Designing a minibinder against a Cellvibrionales FMN-binding protein

A tryptophan on a strand is the landmark of this site on an FMN-binding protein from Cellvibrionales. Nearby lie a loop leucine and several arginines, and facing them was a three-helix minibinder of 64 residues. All structures and binding outcomes here came from computer prediction, not from measurement.

The target sequence: MHRLLITMVLAALVVSMPAQAQRGSFLSMEEMRQNTFGEQAAALEWQTLWVNQEQRDAIEAILGHRFHGLRIRYLGDGQRTLWKFEEIGKEQLITVGVVVDSDRIANIEVMEYRESRGGEVRYPFFTGQFQGLGLLPEQAPALDGHIDGITGATLSVRAMTKIATLALFCHQLTPFTHRESSSQTAAR

The starting binder: QMSRKEQLDYIRDYLRRNNRRGSGSAEFERLLRQLARMYRQGEDVDDDEFDAIVDEVEDYFRNQ

In the starting design, the binder's first and third helices gathered around the target's W50 and L70. The target's R56 lay against the first helix, and its H68, G69 and R71 against the third. Every edit was to the binder, and each variant was compared with the template, the best design up to that point.

The first variant combined R20K, in a loop near the target's R66, with F50I, where the third helix rested on the target's W50. The pair was predicted to be harmless but no improvement, so the template stayed. K20 remained near a like charge, and I50 still touched W50. The binder's V54 traded L70 for W50, and some third-helix packing on L70 and H68 slipped. Another sizeable nonpolar side chain seemed acceptable at binder position 50.

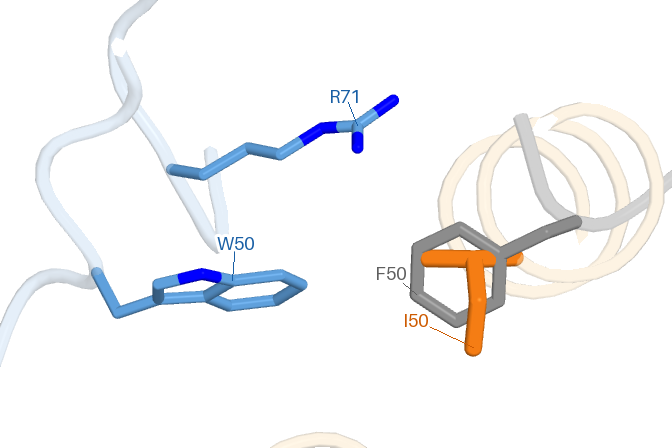
F50I beside target W50 and R71, with the old side chain gray, the new one orange and target residues blue. In every panel, a dashed line is a polar contact in that particular model; a bond that most other predictions lack is treated as absent in the text.

Next came Y14E and E58N. Y14, on the first helix, had lain against the target's R56 and L70, while E58, on the third, touched G69 and L70 and hydrogen-bonded to the L70 backbone. Predicted affinity fell sharply. E14 formed a salt bridge with R56, and N58 kept the hydrogen bond but lost G69. Both still touched L70, now joined by the binder's F61. Perhaps the salt bridge could not repay the loss of a broad ring.

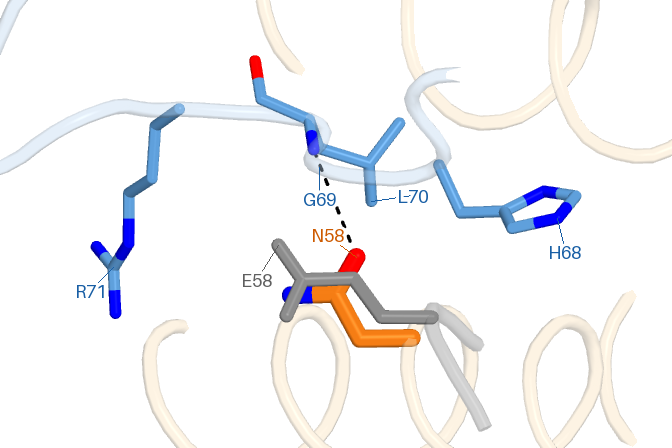
E58N with target H68, G69, L70 and R71.

F50E and R62L changed the third-helix residues touching the target's W50 and H68, respectively. The predicted effect was negative. Both contacts survived, V54 moved from L70 to W50, and salt bridges appeared from the binder's E50 to R71 and its D51 to R73. A carboxylate against tryptophan may have cost more in lost hydration than those bridges returned.

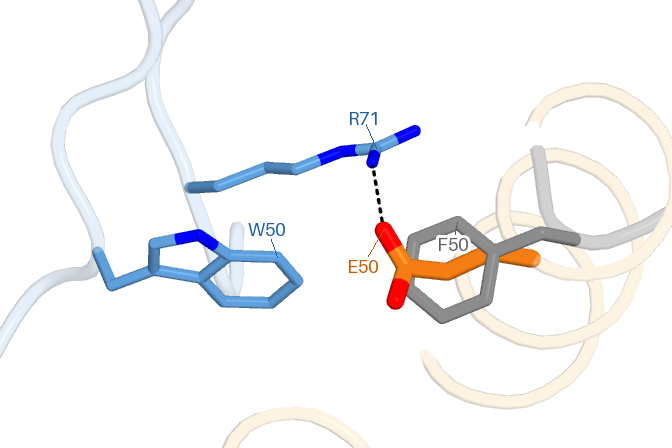
F50E with target W50 and R71.

Y10F was paired with F61L. On the first helix, Y10 had touched the target's W50 and L70 and hydrogen-bonded to the backbone of V51 and L70; F61, on the third, only grazed H68. This variant came out ahead in the prediction and became the template. F10 gave up the hydrogen bonds and nestled against the target's W50 and V51, while L61 had no lasting contact. Removing the hydroxyl may have let the ring settle better, although neither edit was tried alone.

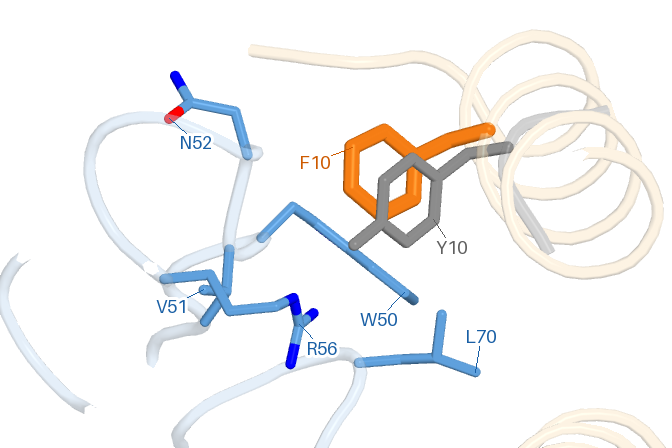
Y10F among target W50, V51, N52, R56 and L70.

Y14M and N18L followed, both on the first helix. In the new template, Y14 touched the target's R56 and L70 and hydrogen-bonded to R56, while N18 made no stable contact. Predicted affinity rose, and both edits were carried forward. M14 kept the packing without the hydrogen bond, L18 reached R56, and the binder's R17 met the target's Q53. Arginine has a hydrocarbon stem beneath its charge, and the two nonpolar side chains plausibly covered it together.

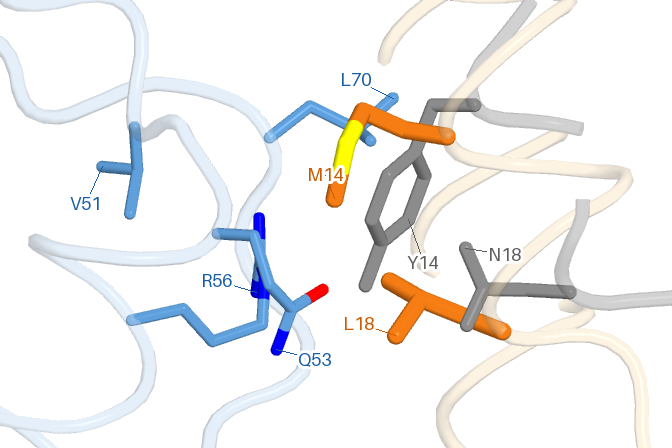
Y14M and N18L with target V51, Q53, R56 and L70.

L18V shortened the leucine lying on the target's R56, and R20I removed the positive charge near its R66. The predicted effect was strongly negative. Neither new residue held a contact, and the binder's R17 left Q53. Valine was probably too short and suits a helix less well; any relief from charge repulsion did not compensate.

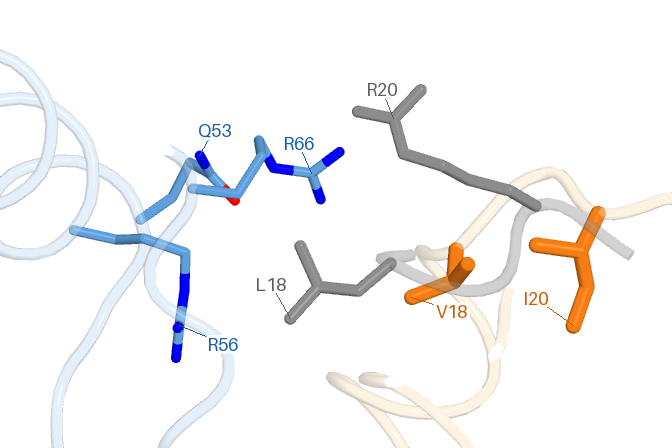
L18V and R20I with target Q53, R56 and R66.

F10W enlarged the ring that by now touched the target's W50, V51 and N52, and R62N replaced the arginine on H68. The variant came out far behind in the prediction. W10 kept the same neighbours, but N62 scarcely reached H68, and the binder's M14 came off R56. The larger ring may have displaced the first helix, or the shorter asparagine may have loosened the third.

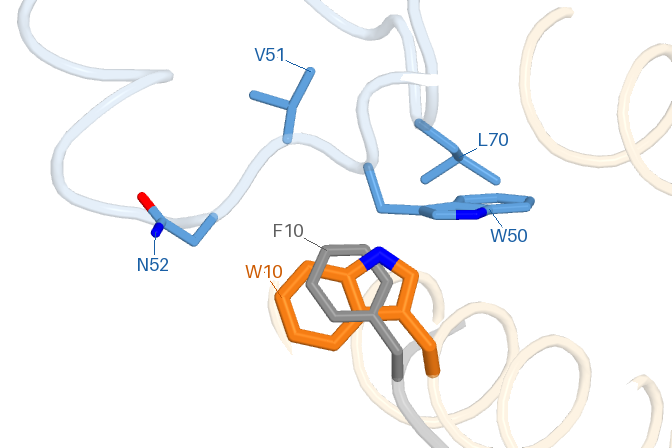
F10W with target W50, V51, N52 and L70.

E58N returned alongside R62E, altering the glutamate on the target's G69 and L70 and the arginine on H68. Together they were predicted to be harmful. E62 still touched H68, and N58 again held the L70 backbone while losing G69. Asparagine may be too short to do both jobs, though the charge reversal could also have mattered.

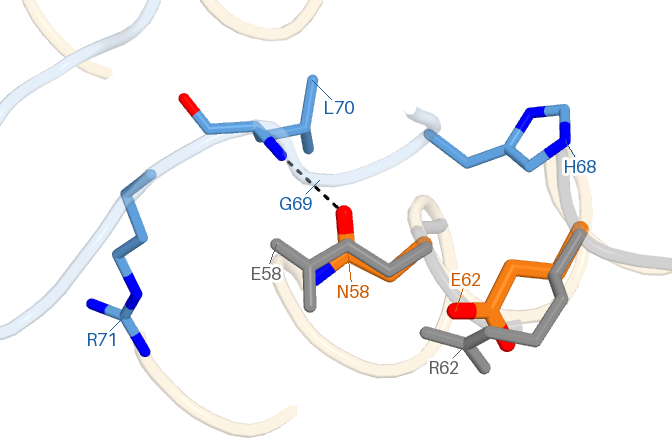
E58N and R62E along target H68, G69, L70 and R71.

D51W replaced the third-helix aspartate that formed a salt bridge with the target's R71, and R62H changed the residue on H68. Predicted affinity fell steeply. The binder could not be placed with confidence, leaving no trustworthy contacts to read. Swapping a small charge partner for a bulky ring was a plausible cause, but remained unproven.

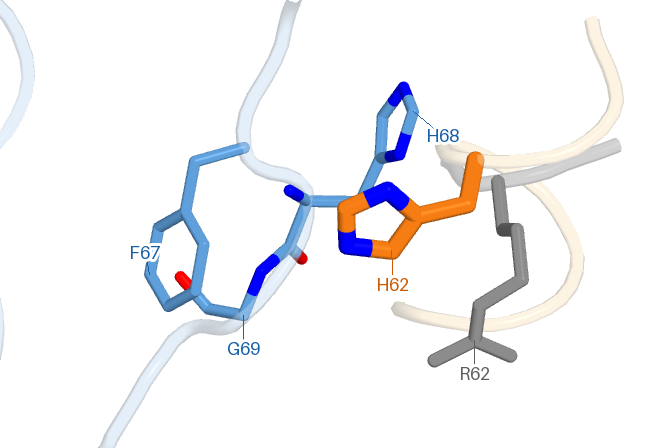
R62H, laid onto the template's pose, near target F67, H68 and G69.

L18K and L61I changed the leucine on the target's R56 and another that only brushed H68 and L70. The prediction put this variant behind. K18 brought a positive charge close to R56, and the binder's R17 lost Q53, while I61 stayed marginal. Repulsion in place of nonpolar packing was the likeliest explanation.

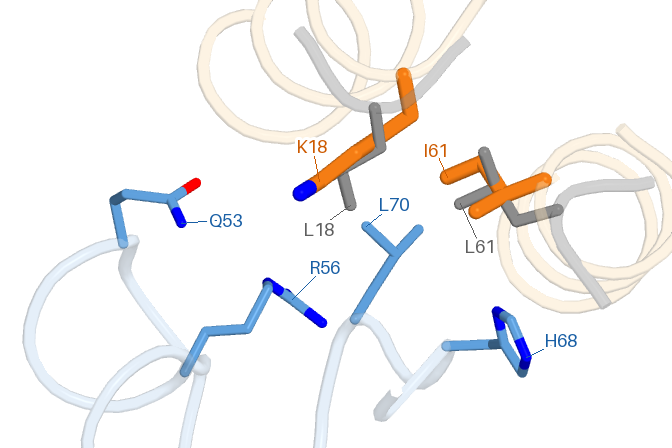
L18K and L61I with target Q53, R56, H68 and L70.

Q1N altered the binder's first residue, which had no regular target contact, and L61M altered the leucine skimming the target's H68 and L70. The predicted effect was negative. N1 stayed out of the interface, and M61 actually gained packing on L70, so the contacts did not explain the result.

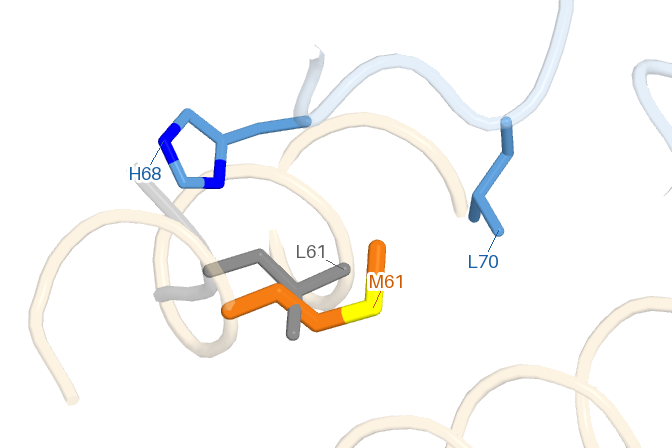
L61M with target H68 and L70.

Q7E changed a first-helix glutamine on the target's W50, and A36R a second-helix alanine outside the interface. Predicted affinity was essentially unchanged, and the template was retained. E7 still lay against W50, and R36 found no target partner. Glutamate shares glutamine's length and hydrocarbon stem, which may be what this contact used.

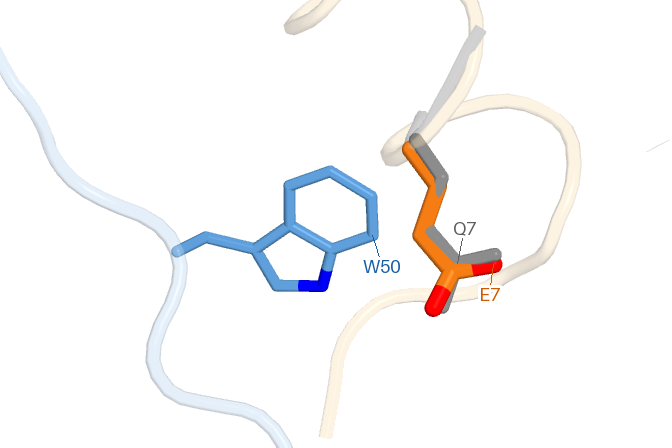
Q7E beside target W50.

Q1G edited the non-contacting first residue again, while M14D replaced the methionine on the target's R56 and L70. Predicted affinity fell. G1 made no lasting contact, and D14 formed a salt bridge with R56 while still touching L70. As with glutamate earlier, pairing charges here seemed a poor substitute for covering the arginine's stem.

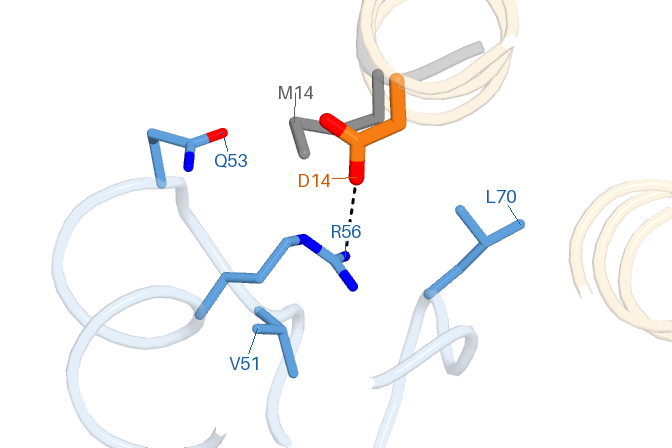
M14D with target V51, Q53, R56 and L70.

M14L and F50A changed the methionine on the target's R56 and L70 and the phenylalanine on its W50. The combination was predicted to be very harmful. No reliable binding arrangement emerged. Alanine probably left a gap beside the tryptophan and within the binder's own packing, so this said little about leucine at position 14.

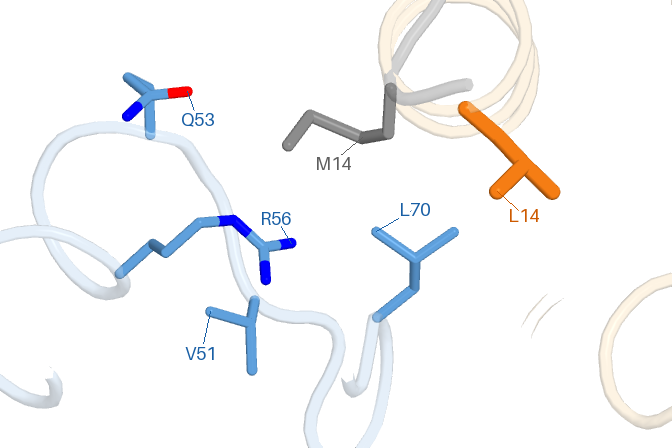
M14L with target V51, Q53, R56 and L70.

L18Q and F50Y added polar groups to the residues on the target's R56 and W50, respectively. The variant finished far behind in the prediction. Q18 still touched R56, but the binder's Y50 hardly met W50. The binder's V54 gained that contact, and its D55 formed a salt bridge with R71. Both edited positions seemed to prefer nonpolar side chains, though their shares of the loss were unclear.

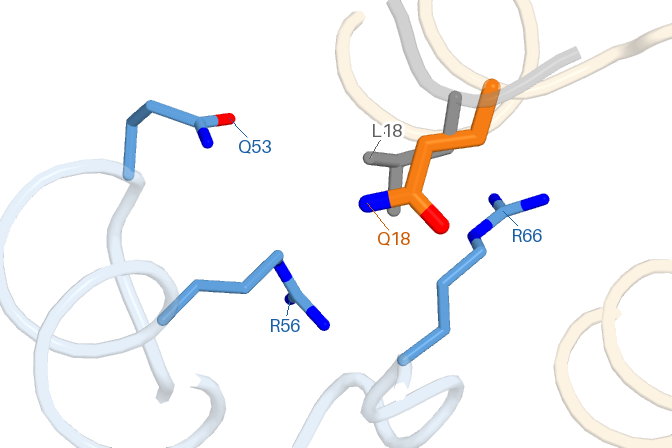
L18Q with target Q53, R56 and R66.

L18F put a ring in place of the leucine on the target's R56, and E58R reversed the charge of the residue holding G69 and L70. The predicted effect was large and negative. F18 touched Q53 instead, while the binder's M14 lost R56 and its R17 lost Q53. R58 lay on H68 and G69, abandoning L70 and its backbone. The first helix apparently lost its fit around R56 while the third lost an anchor.

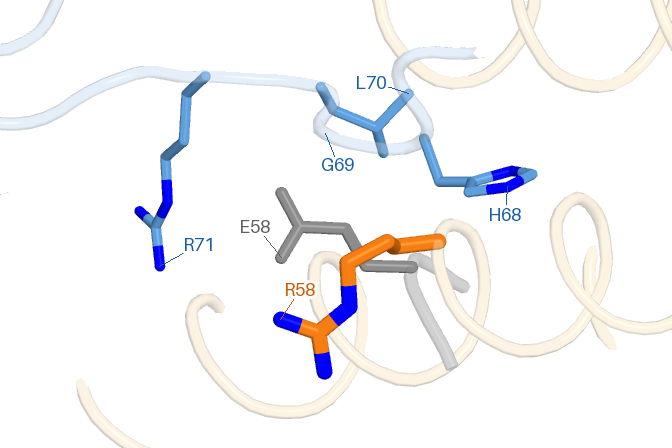
E58R with target H68, G69, L70 and R71.

E58I and R62Y replaced the glutamate bonded to the target's L70 backbone and the arginine on H68. Predicted affinity dropped markedly. I58 touched G69 and L70, and Y62 touched H68, but the hydrogen bond was gone, and the binder's I11 and M14 both lost L70. Isoleucine's side chain cannot accept a hydrogen bond, and without that anchor the loop may have sat differently.

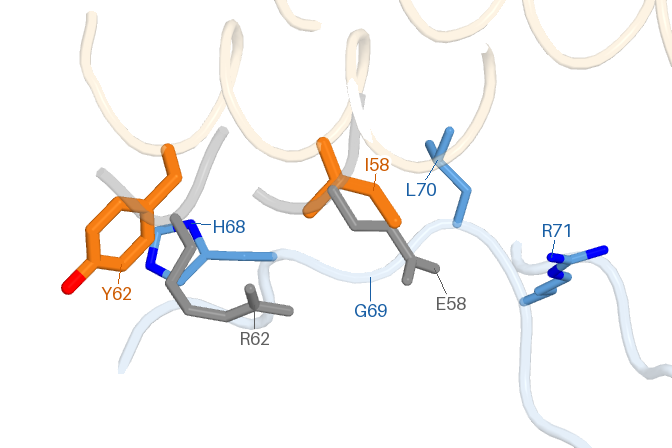
E58I and R62Y along target H68, G69, L70 and R71.

The best design overall carried Y10F, Y14M, N18L and F61L. It came out far ahead of the start in the prediction, with a confidently modelled interface.

Its sequence: QMSRKEQLDFIRDMLRRLNRRGSGSAEFERLLRQLARMYRQGEDVDDDEFDAIVDEVEDYLRNQ

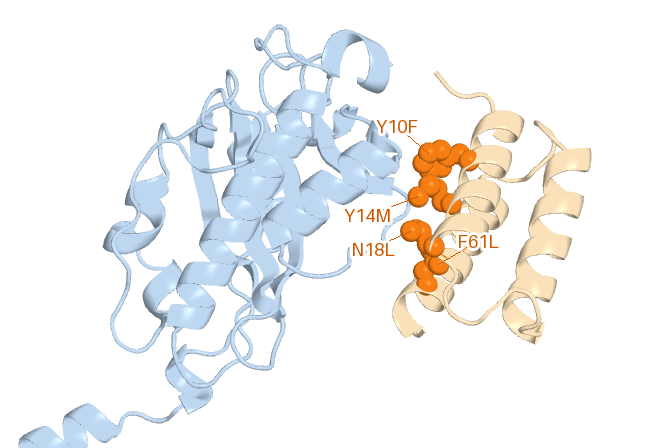
The final complex, with the target pale blue, the binder pale orange and side chains that differ from the start as orange spheres.

Because edits always came in pairs, the preferences of single positions remain inferences. The predictions favor a largely nonpolar surface around the target's W50 and L70, built from the binder's F10, I11, V54 and V57, with phenylalanine or perhaps isoleucine at binder position 50. They favor covering the target's R56 with methionine at 14 and leucine at 18. Along the third helix, they favor keeping D51 opposite the target's R71, R62 on H68, leucine at 61, and glutamate at 58, the only residue tried there that both touched G69 and hydrogen-bonded to the L70 backbone.

They weigh against tryptophan at binder position 10, acids at 14, a shorter, aromatic or polar residue at 18, and a tiny or polar one at 50. Although arginines line this site, the predictions favor well-fitted nonpolar packing over added salt bridges.